Student: The target is bacterial desulfoferrodoxin: MEVLTGNVNEEKHVPFVEEMENGYRVTVGKPALHPMKEKHLIEFIELYVDGVLVGKKEFSADEEPVAVFEVAKGKQVFAREFCNLHGLWQGELE

The starting minibinder is: GKITEKEREKLYKELKKEMYKVAKEKGYKIVAVQAMYFKNIYYLFVFYKDKKGEWILYNYRVTKENGKLKIEVYILSEDQIFNQ

A model of the two together, with the target as the first chain:
Amino acid sequence: MEVLTGNVNEEKHVPFVEEMENGYRVTVGKPALHPMKEKHLIEFIELYVDGVLVGKKEFSADEEPVAVFEVAKGKQVFAREFCNLHGLWQGELE
Amino acid sequence: GKITEKEREKLYKELKKEMYKVAKEKGYKIVAVQAMYFKNIYYLFVFYKDKKGEWILYNYRVTKENGKLKIEVYILSEDQIFNQ
Repeated sequence: MEVLTGNVNEEKHVPFVEEMENGYRVTVGKPALHPMKEKHLIEFIELYVDGVLVGKKEFSADEEPVAVFEVAKGKQVFAREFCNLHGLWQGELE
Repeated sequence: GKITEKEREKLYKELKKEMYKVAKEKGYKIVAVQAMYFKNIYYLFVFYKDKKGEWILYNYRVTKENGKLKIEVYILSEDQIFNQ
């Protein structure tokens, strides 16, 4: 399966990964959050730490596409998000 | 309804044949292909570039209604992919 990537500041579907005190926060949409409508929403965000899926959050239309994962930190961190209209996108921790 | 793994394998093969047919007929370059099964909907996303280098997305959505597979397709321009 091929995933899409890109510059998180230019491509709104690239998930933005931030390090937090006790884990990571992942946001989809910059500068404005991605729309969350029945036919066009972020269905889920997944977080991978050192190649392991450590968390997944599924969304509904009324939620904001933001996920906080309280997990052990690692060396390689990326997130994947699935948009039901625009496909699967991946963003690395910067 | 649920689309079985065997049905999804067949759909993948059939939709990939359609993907190559579209590419040949329209002169598109295939850039990426994604398959996803989530909440009883089978998706195939085909990302193309046209001859001008502009992106086009074919979003195939397959549902099962009354035991029958129903295929819909949404075709998105570059603006609709990146600015919508």

All structures and binding effects discussed here are computed predictions, not measurements. What does A35V do to the binder in the first trial?

Tutor: Predicted binding is essentially unchanged. Like alanine, valine at this first-strand position only grazes target M1, and binder M36 loses touch with target L88. The starting design remains the template, the best design so far, on which each trial builds.

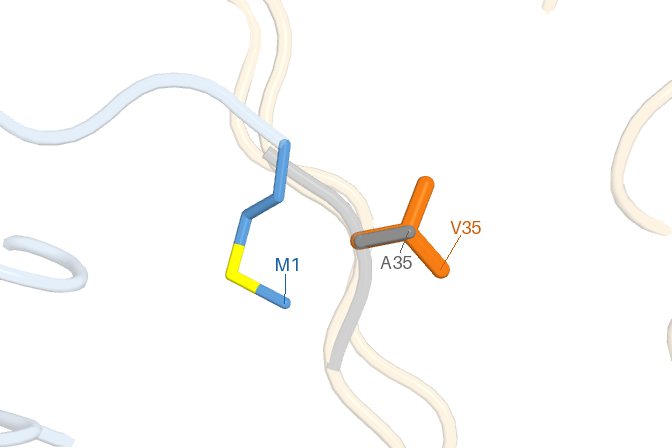
A35V beside target M1, with the old side chain gray, the new one orange and the target blue. Each close-up shows one of several predicted models, with close polar atoms joined by dashes; some don't hold up in repeat predictions, and the text doesn't count them.

Student: What about Y43F together with F82Y?

Tutor: The pair is predicted to bind more weakly and is dropped. Binder position 43 still rests against target F82 and N84, but position 82, in the binder's second helix, trades target E11 and W89 for V8 and N9. Binder A32 and Q80 also lose contacts. The departure from W89 may be the cost, though neither substitution is isolated.

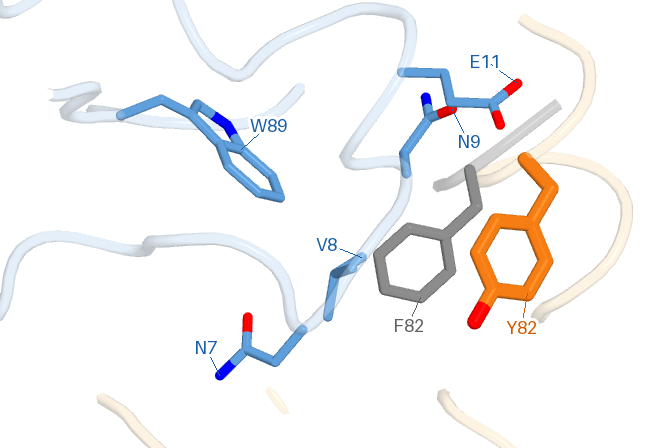
F82Y with target V8, N9, E11 and W89.

Student: And R61F, on the third strand?

Tutor: It comes out level in the prediction, so the template stays. Arginine hydrogen-bonds to the backbone of target K39 and N84, whereas phenylalanine finds no lasting partner. The contacts don't explain why that loss is tolerated.

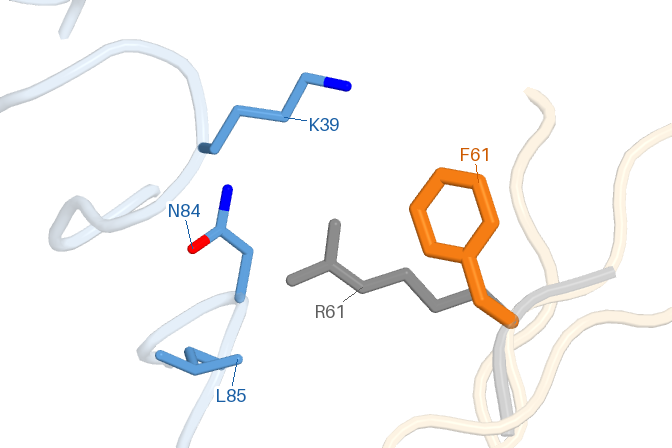
R61F with target K39, N84 and L85.

Student: How does A32I fare with Y43F?

Tutor: Predicted binding is about the same, and neither is kept. Isoleucine adds target L4 to alanine's contact with E2, while binder V33 loses a backbone hydrogen bond to E2. Binder F43 keeps the tyrosine's partners. This points to F82Y as the likelier problem in the earlier pair.

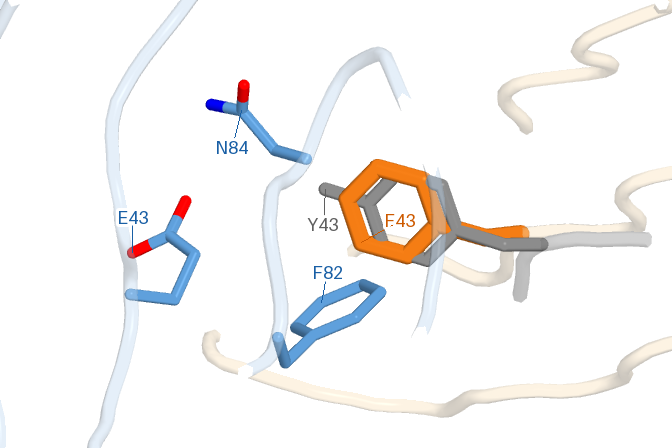
Y43F with target E43, F82 and N84.

Student: What happens with V33A?

Tutor: The prediction shows no real change, and valine stays. This first-strand residue hydrogen-bonds to target E2 through its own backbone, which alanine also manages.

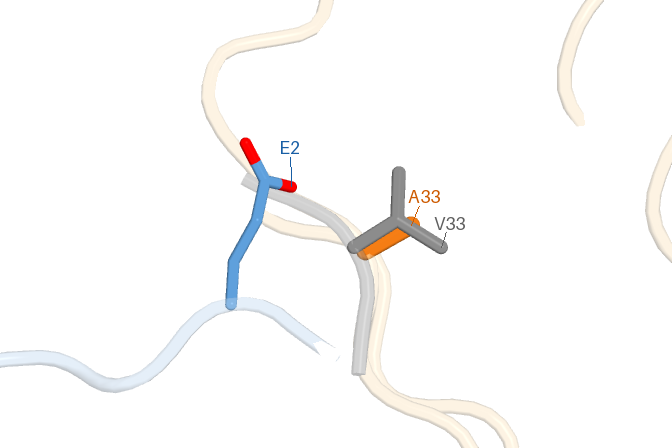
V33A with target E2.

Student: What about A35W?

Tutor: It is predicted to bind more tightly and becomes the template. Tryptophan lies against target M1, which alanine only brushed, and binder K39 gains a hydrogen bond to the backbone of target F59. The broad ring probably reaches a methionine that alanine and valine are too short to cover.

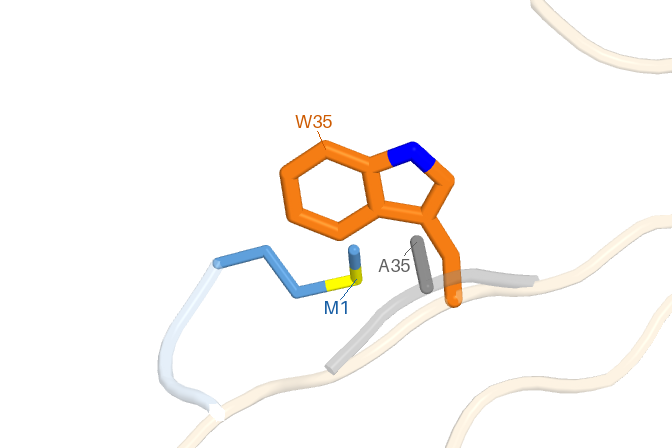
A35W with target M1.

Student: And F38S combined with E72V?

Tutor: That design comes out behind in the prediction and is set aside. Binder F38 covers target E43, F44 and E58, while serine offers just a hydrogen bond to E43. Position 72, on the binder's fourth strand, gives up a marginal contact with target K39. Nearby, binder K39 loses its salt bridge to target E43, and binder Y43 gains a hydrogen bond there. The missing aromatic ring seems the likeliest cause, but the substitutions aren't separated.

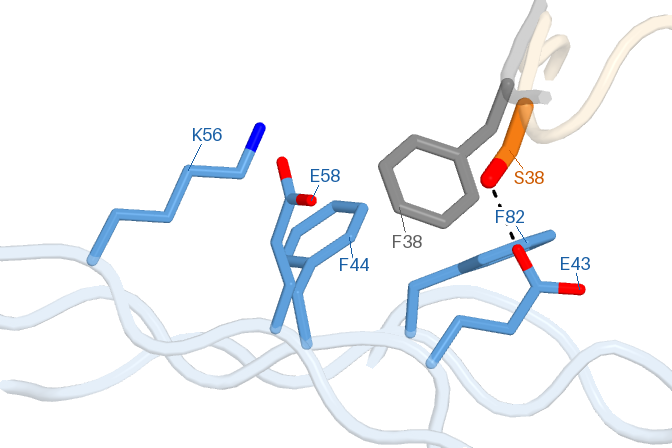
F38S with target E43, F44 and E58.

Student: What does Y74W do on the fourth strand?

Tutor: It ties with the template in the prediction and isn't adopted. Tyrosine's hydrogen bond to target K39 disappears, and tryptophan makes no stable contact, suggesting that this bond contributes little.

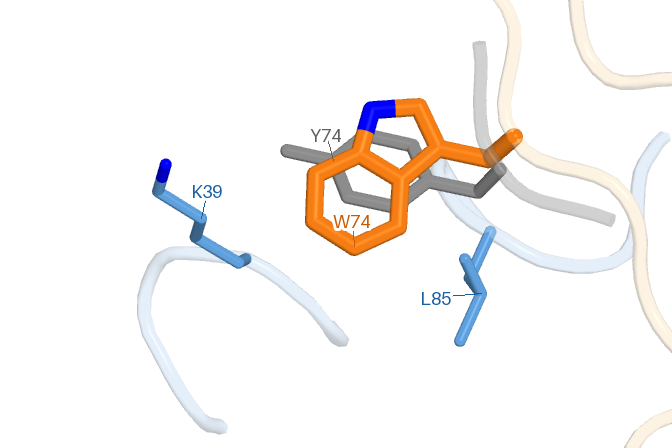
Y74W with target K39 and L85.

Student: How about V33Y?

Tutor: Weaker binding is predicted, so valine stays. Its backbone hydrogen bonds with target E2 vanish, and tyrosine merely skims M1 and E2. Since alanine was tolerated, the bulky ring probably stops the strand from lying close enough to pair.

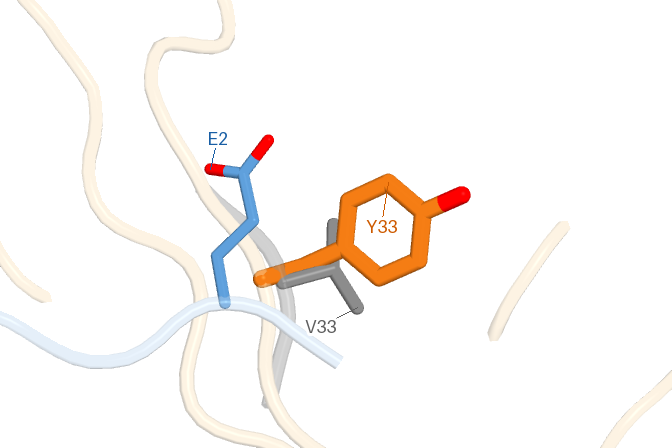
V33Y with target E2.

Student: What comes of M36L with Q84E?

Tutor: Together they come out ahead in the prediction, and both enter the template. Leucine sits against target F44 and F82 as methionine did, and the binder's terminal residue keeps its backbone hydrogen bond to target K12. Binder A32 and Y74 actually lose contacts, so the contacts don't explain the gain. Leucine's lower flexibility or glutamate's charge near the lysine might help, but neither can be credited alone.

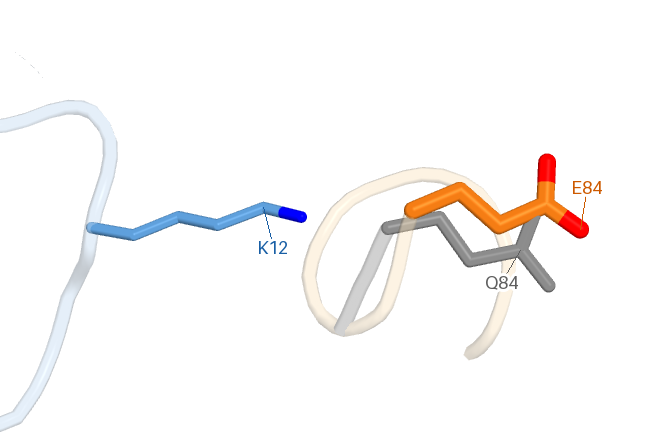
Q84E with target K12.

Student: And F38Y?

Tutor: Predicted binding holds steady, and the template is unchanged. Tyrosine retains the packing against target E43, F44 and E58, reaches target F82 and hydrogen-bonds to E58, while binder K39 loses its bond to target F59. The ring appears to matter more than the hydroxyl.

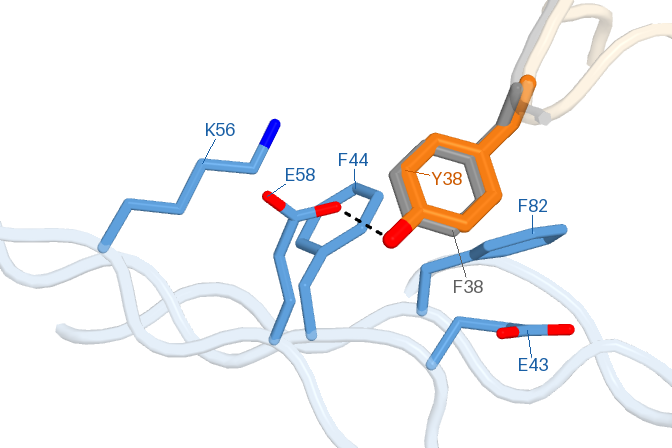
F38Y with target E43, F44, E58 and F82.

Student: What does L36E do?

Tutor: It is predicted to bind far more weakly, so leucine stays. Glutamate still lies against target F44 and F82, which probably means stripping water from a charge that those rings cannot compensate. Methionine and leucine, both nonpolar, avoid that cost. The binder's own F82 also loses contact with target E11.

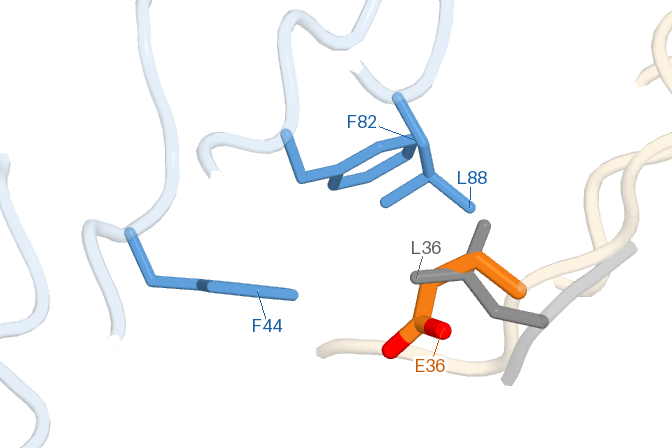
L36E with target F44, F82 and L88.

Student: What about F82L in the binder?

Tutor: It falls behind in the prediction and is discarded. Phenylalanine nestles against target E11 and W89, whereas leucine hardly reaches even K12. Tyrosine also left that site, so phenylalanine's flat, nonpolar ring seems to fit it particularly well.

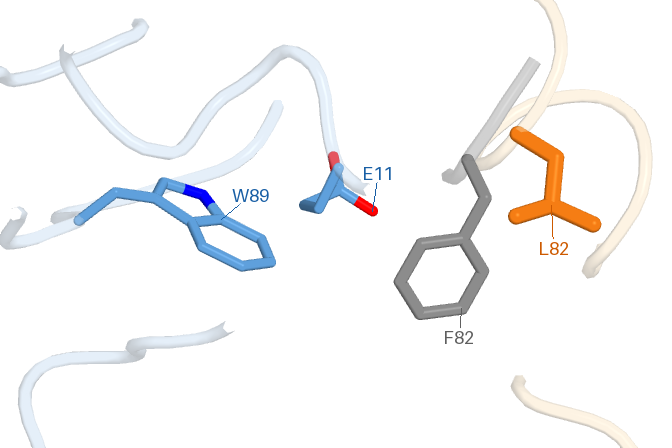
F82L with target E11 and W89.

Student: How does N59S fare on the third strand?

Tutor: Tighter binding is predicted, and this becomes the template. Asparagine hydrogen-bonds to the backbone of target N84 and L85; serine keeps the L85 bond and also packs against that residue. Elsewhere, binder E72 forms a salt bridge with target K39, binder Y74 meets L85, and the backbone of binder I81 bonds to target H13, though the bond to target F59 goes. The shorter side chain may let the binder settle closer to the target's loops.

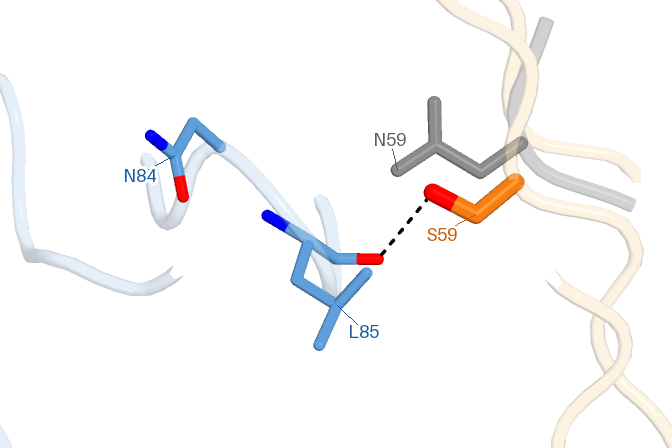
N59S with target N84 and L85.

Student: And Q34D?

Tutor: It comes out far behind in the prediction, so glutamine stays. Glutamine hydrogen-bonds to the backbone of both target E2 and L88, while aspartate retains only packing with M1. Its binder neighbours suffer too: V33 loses its bonds to E2, and W35 leaves M1. Aspartate is shorter, charged and lacks a side-chain hydrogen-bond donor, which plausibly loosens this whole stretch.

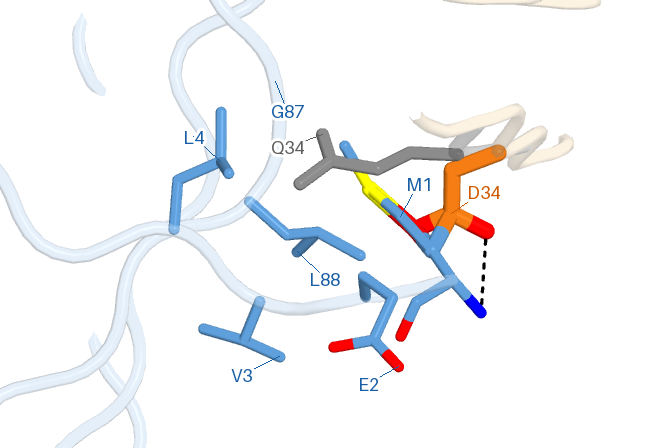
Q34D with target M1, E2 and L88.

Student: What happens with Y43L, on the second strand?

Tutor: Predicted binding is much weaker, and tyrosine stays. Leucine still touches target F82 and N84, but binder S59 loses its packing with target L85, and binder R61 its hydrogen bonds. Those bonds seemed dispensable earlier, so they are a doubtful explanation alone. Since phenylalanine was tolerated alongside A32I, an aromatic ring here may help seat the sheet.

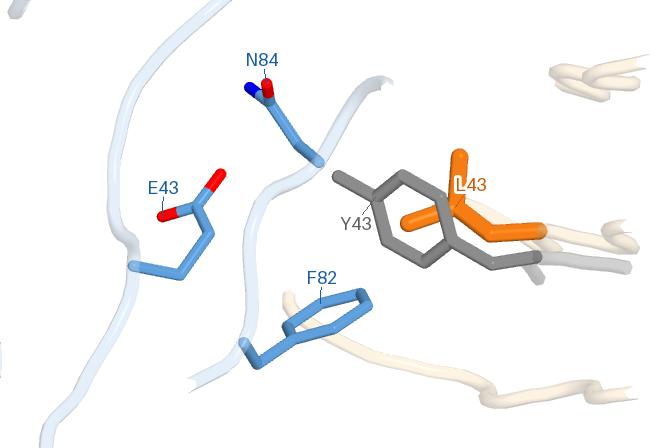
Y43L with target E43, F82 and N84.

Student: What about I81D, in the second helix?

Tutor: It is predicted to bind more weakly and isn't kept. Isoleucine leans on target W89 and bonds through its backbone to H13, while aspartate meets target H86 instead. The binder shifts position, and its first strand loses contacts with target M1 and E2. A carboxylate probably makes a poor partner for the tryptophan.

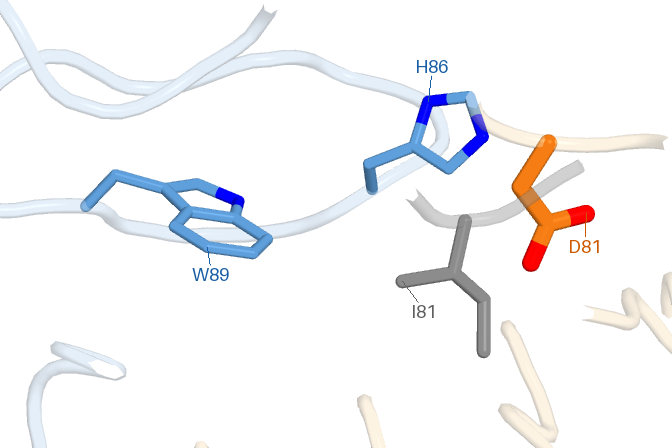
I81D with target H86 and W89.

Student: Which design is best overall?

Tutor: The one carrying A35W, M36L, N59S and Q84E, which is predicted to bind far more tightly than the start, with a confidently modelled interface: GKITEKEREKLYKELKKEMYKVAKEKGYKIVAVQWLYFKNIYYLFVFYKDKKGEWILYSYRVTKENGKLKIEVYILSEDQIFNE

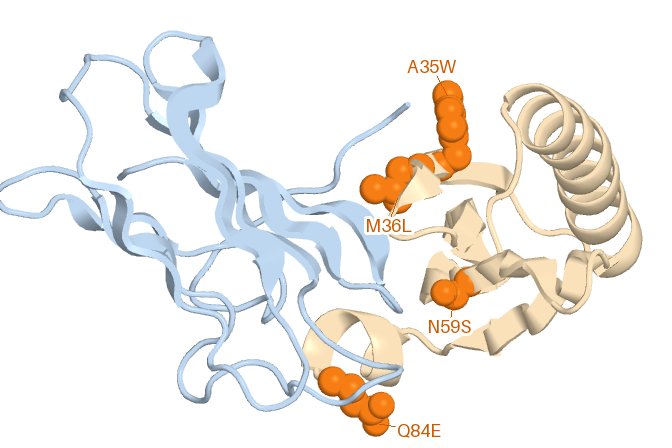
The final complex, with the target pale blue, the binder pale orange and side chains that differ from the start as orange spheres.

Student: So what does this target want from a binder?

Tutor: The predictions favor a first strand held against the target's N-terminus, with a small residue at binder position 33, glutamine at 34 to bridge target E2 and L88, and tryptophan at 35 to cover target M1. The patch around target F44 and F82 suits a nonpolar residue at binder position 36 and aromatic rings at 38 and 43.

Near target L85, they favor a small polar serine at binder position 59; binder F45 also covers that region, though no trial varies it. Target W89 is best matched by the binder's hydrophobic I81 and F82. On the binder, the predictions argue against acidic residues at 34, 36 and 81, a bulky ring at 33, and removing the rings at 43, 82 and probably 38.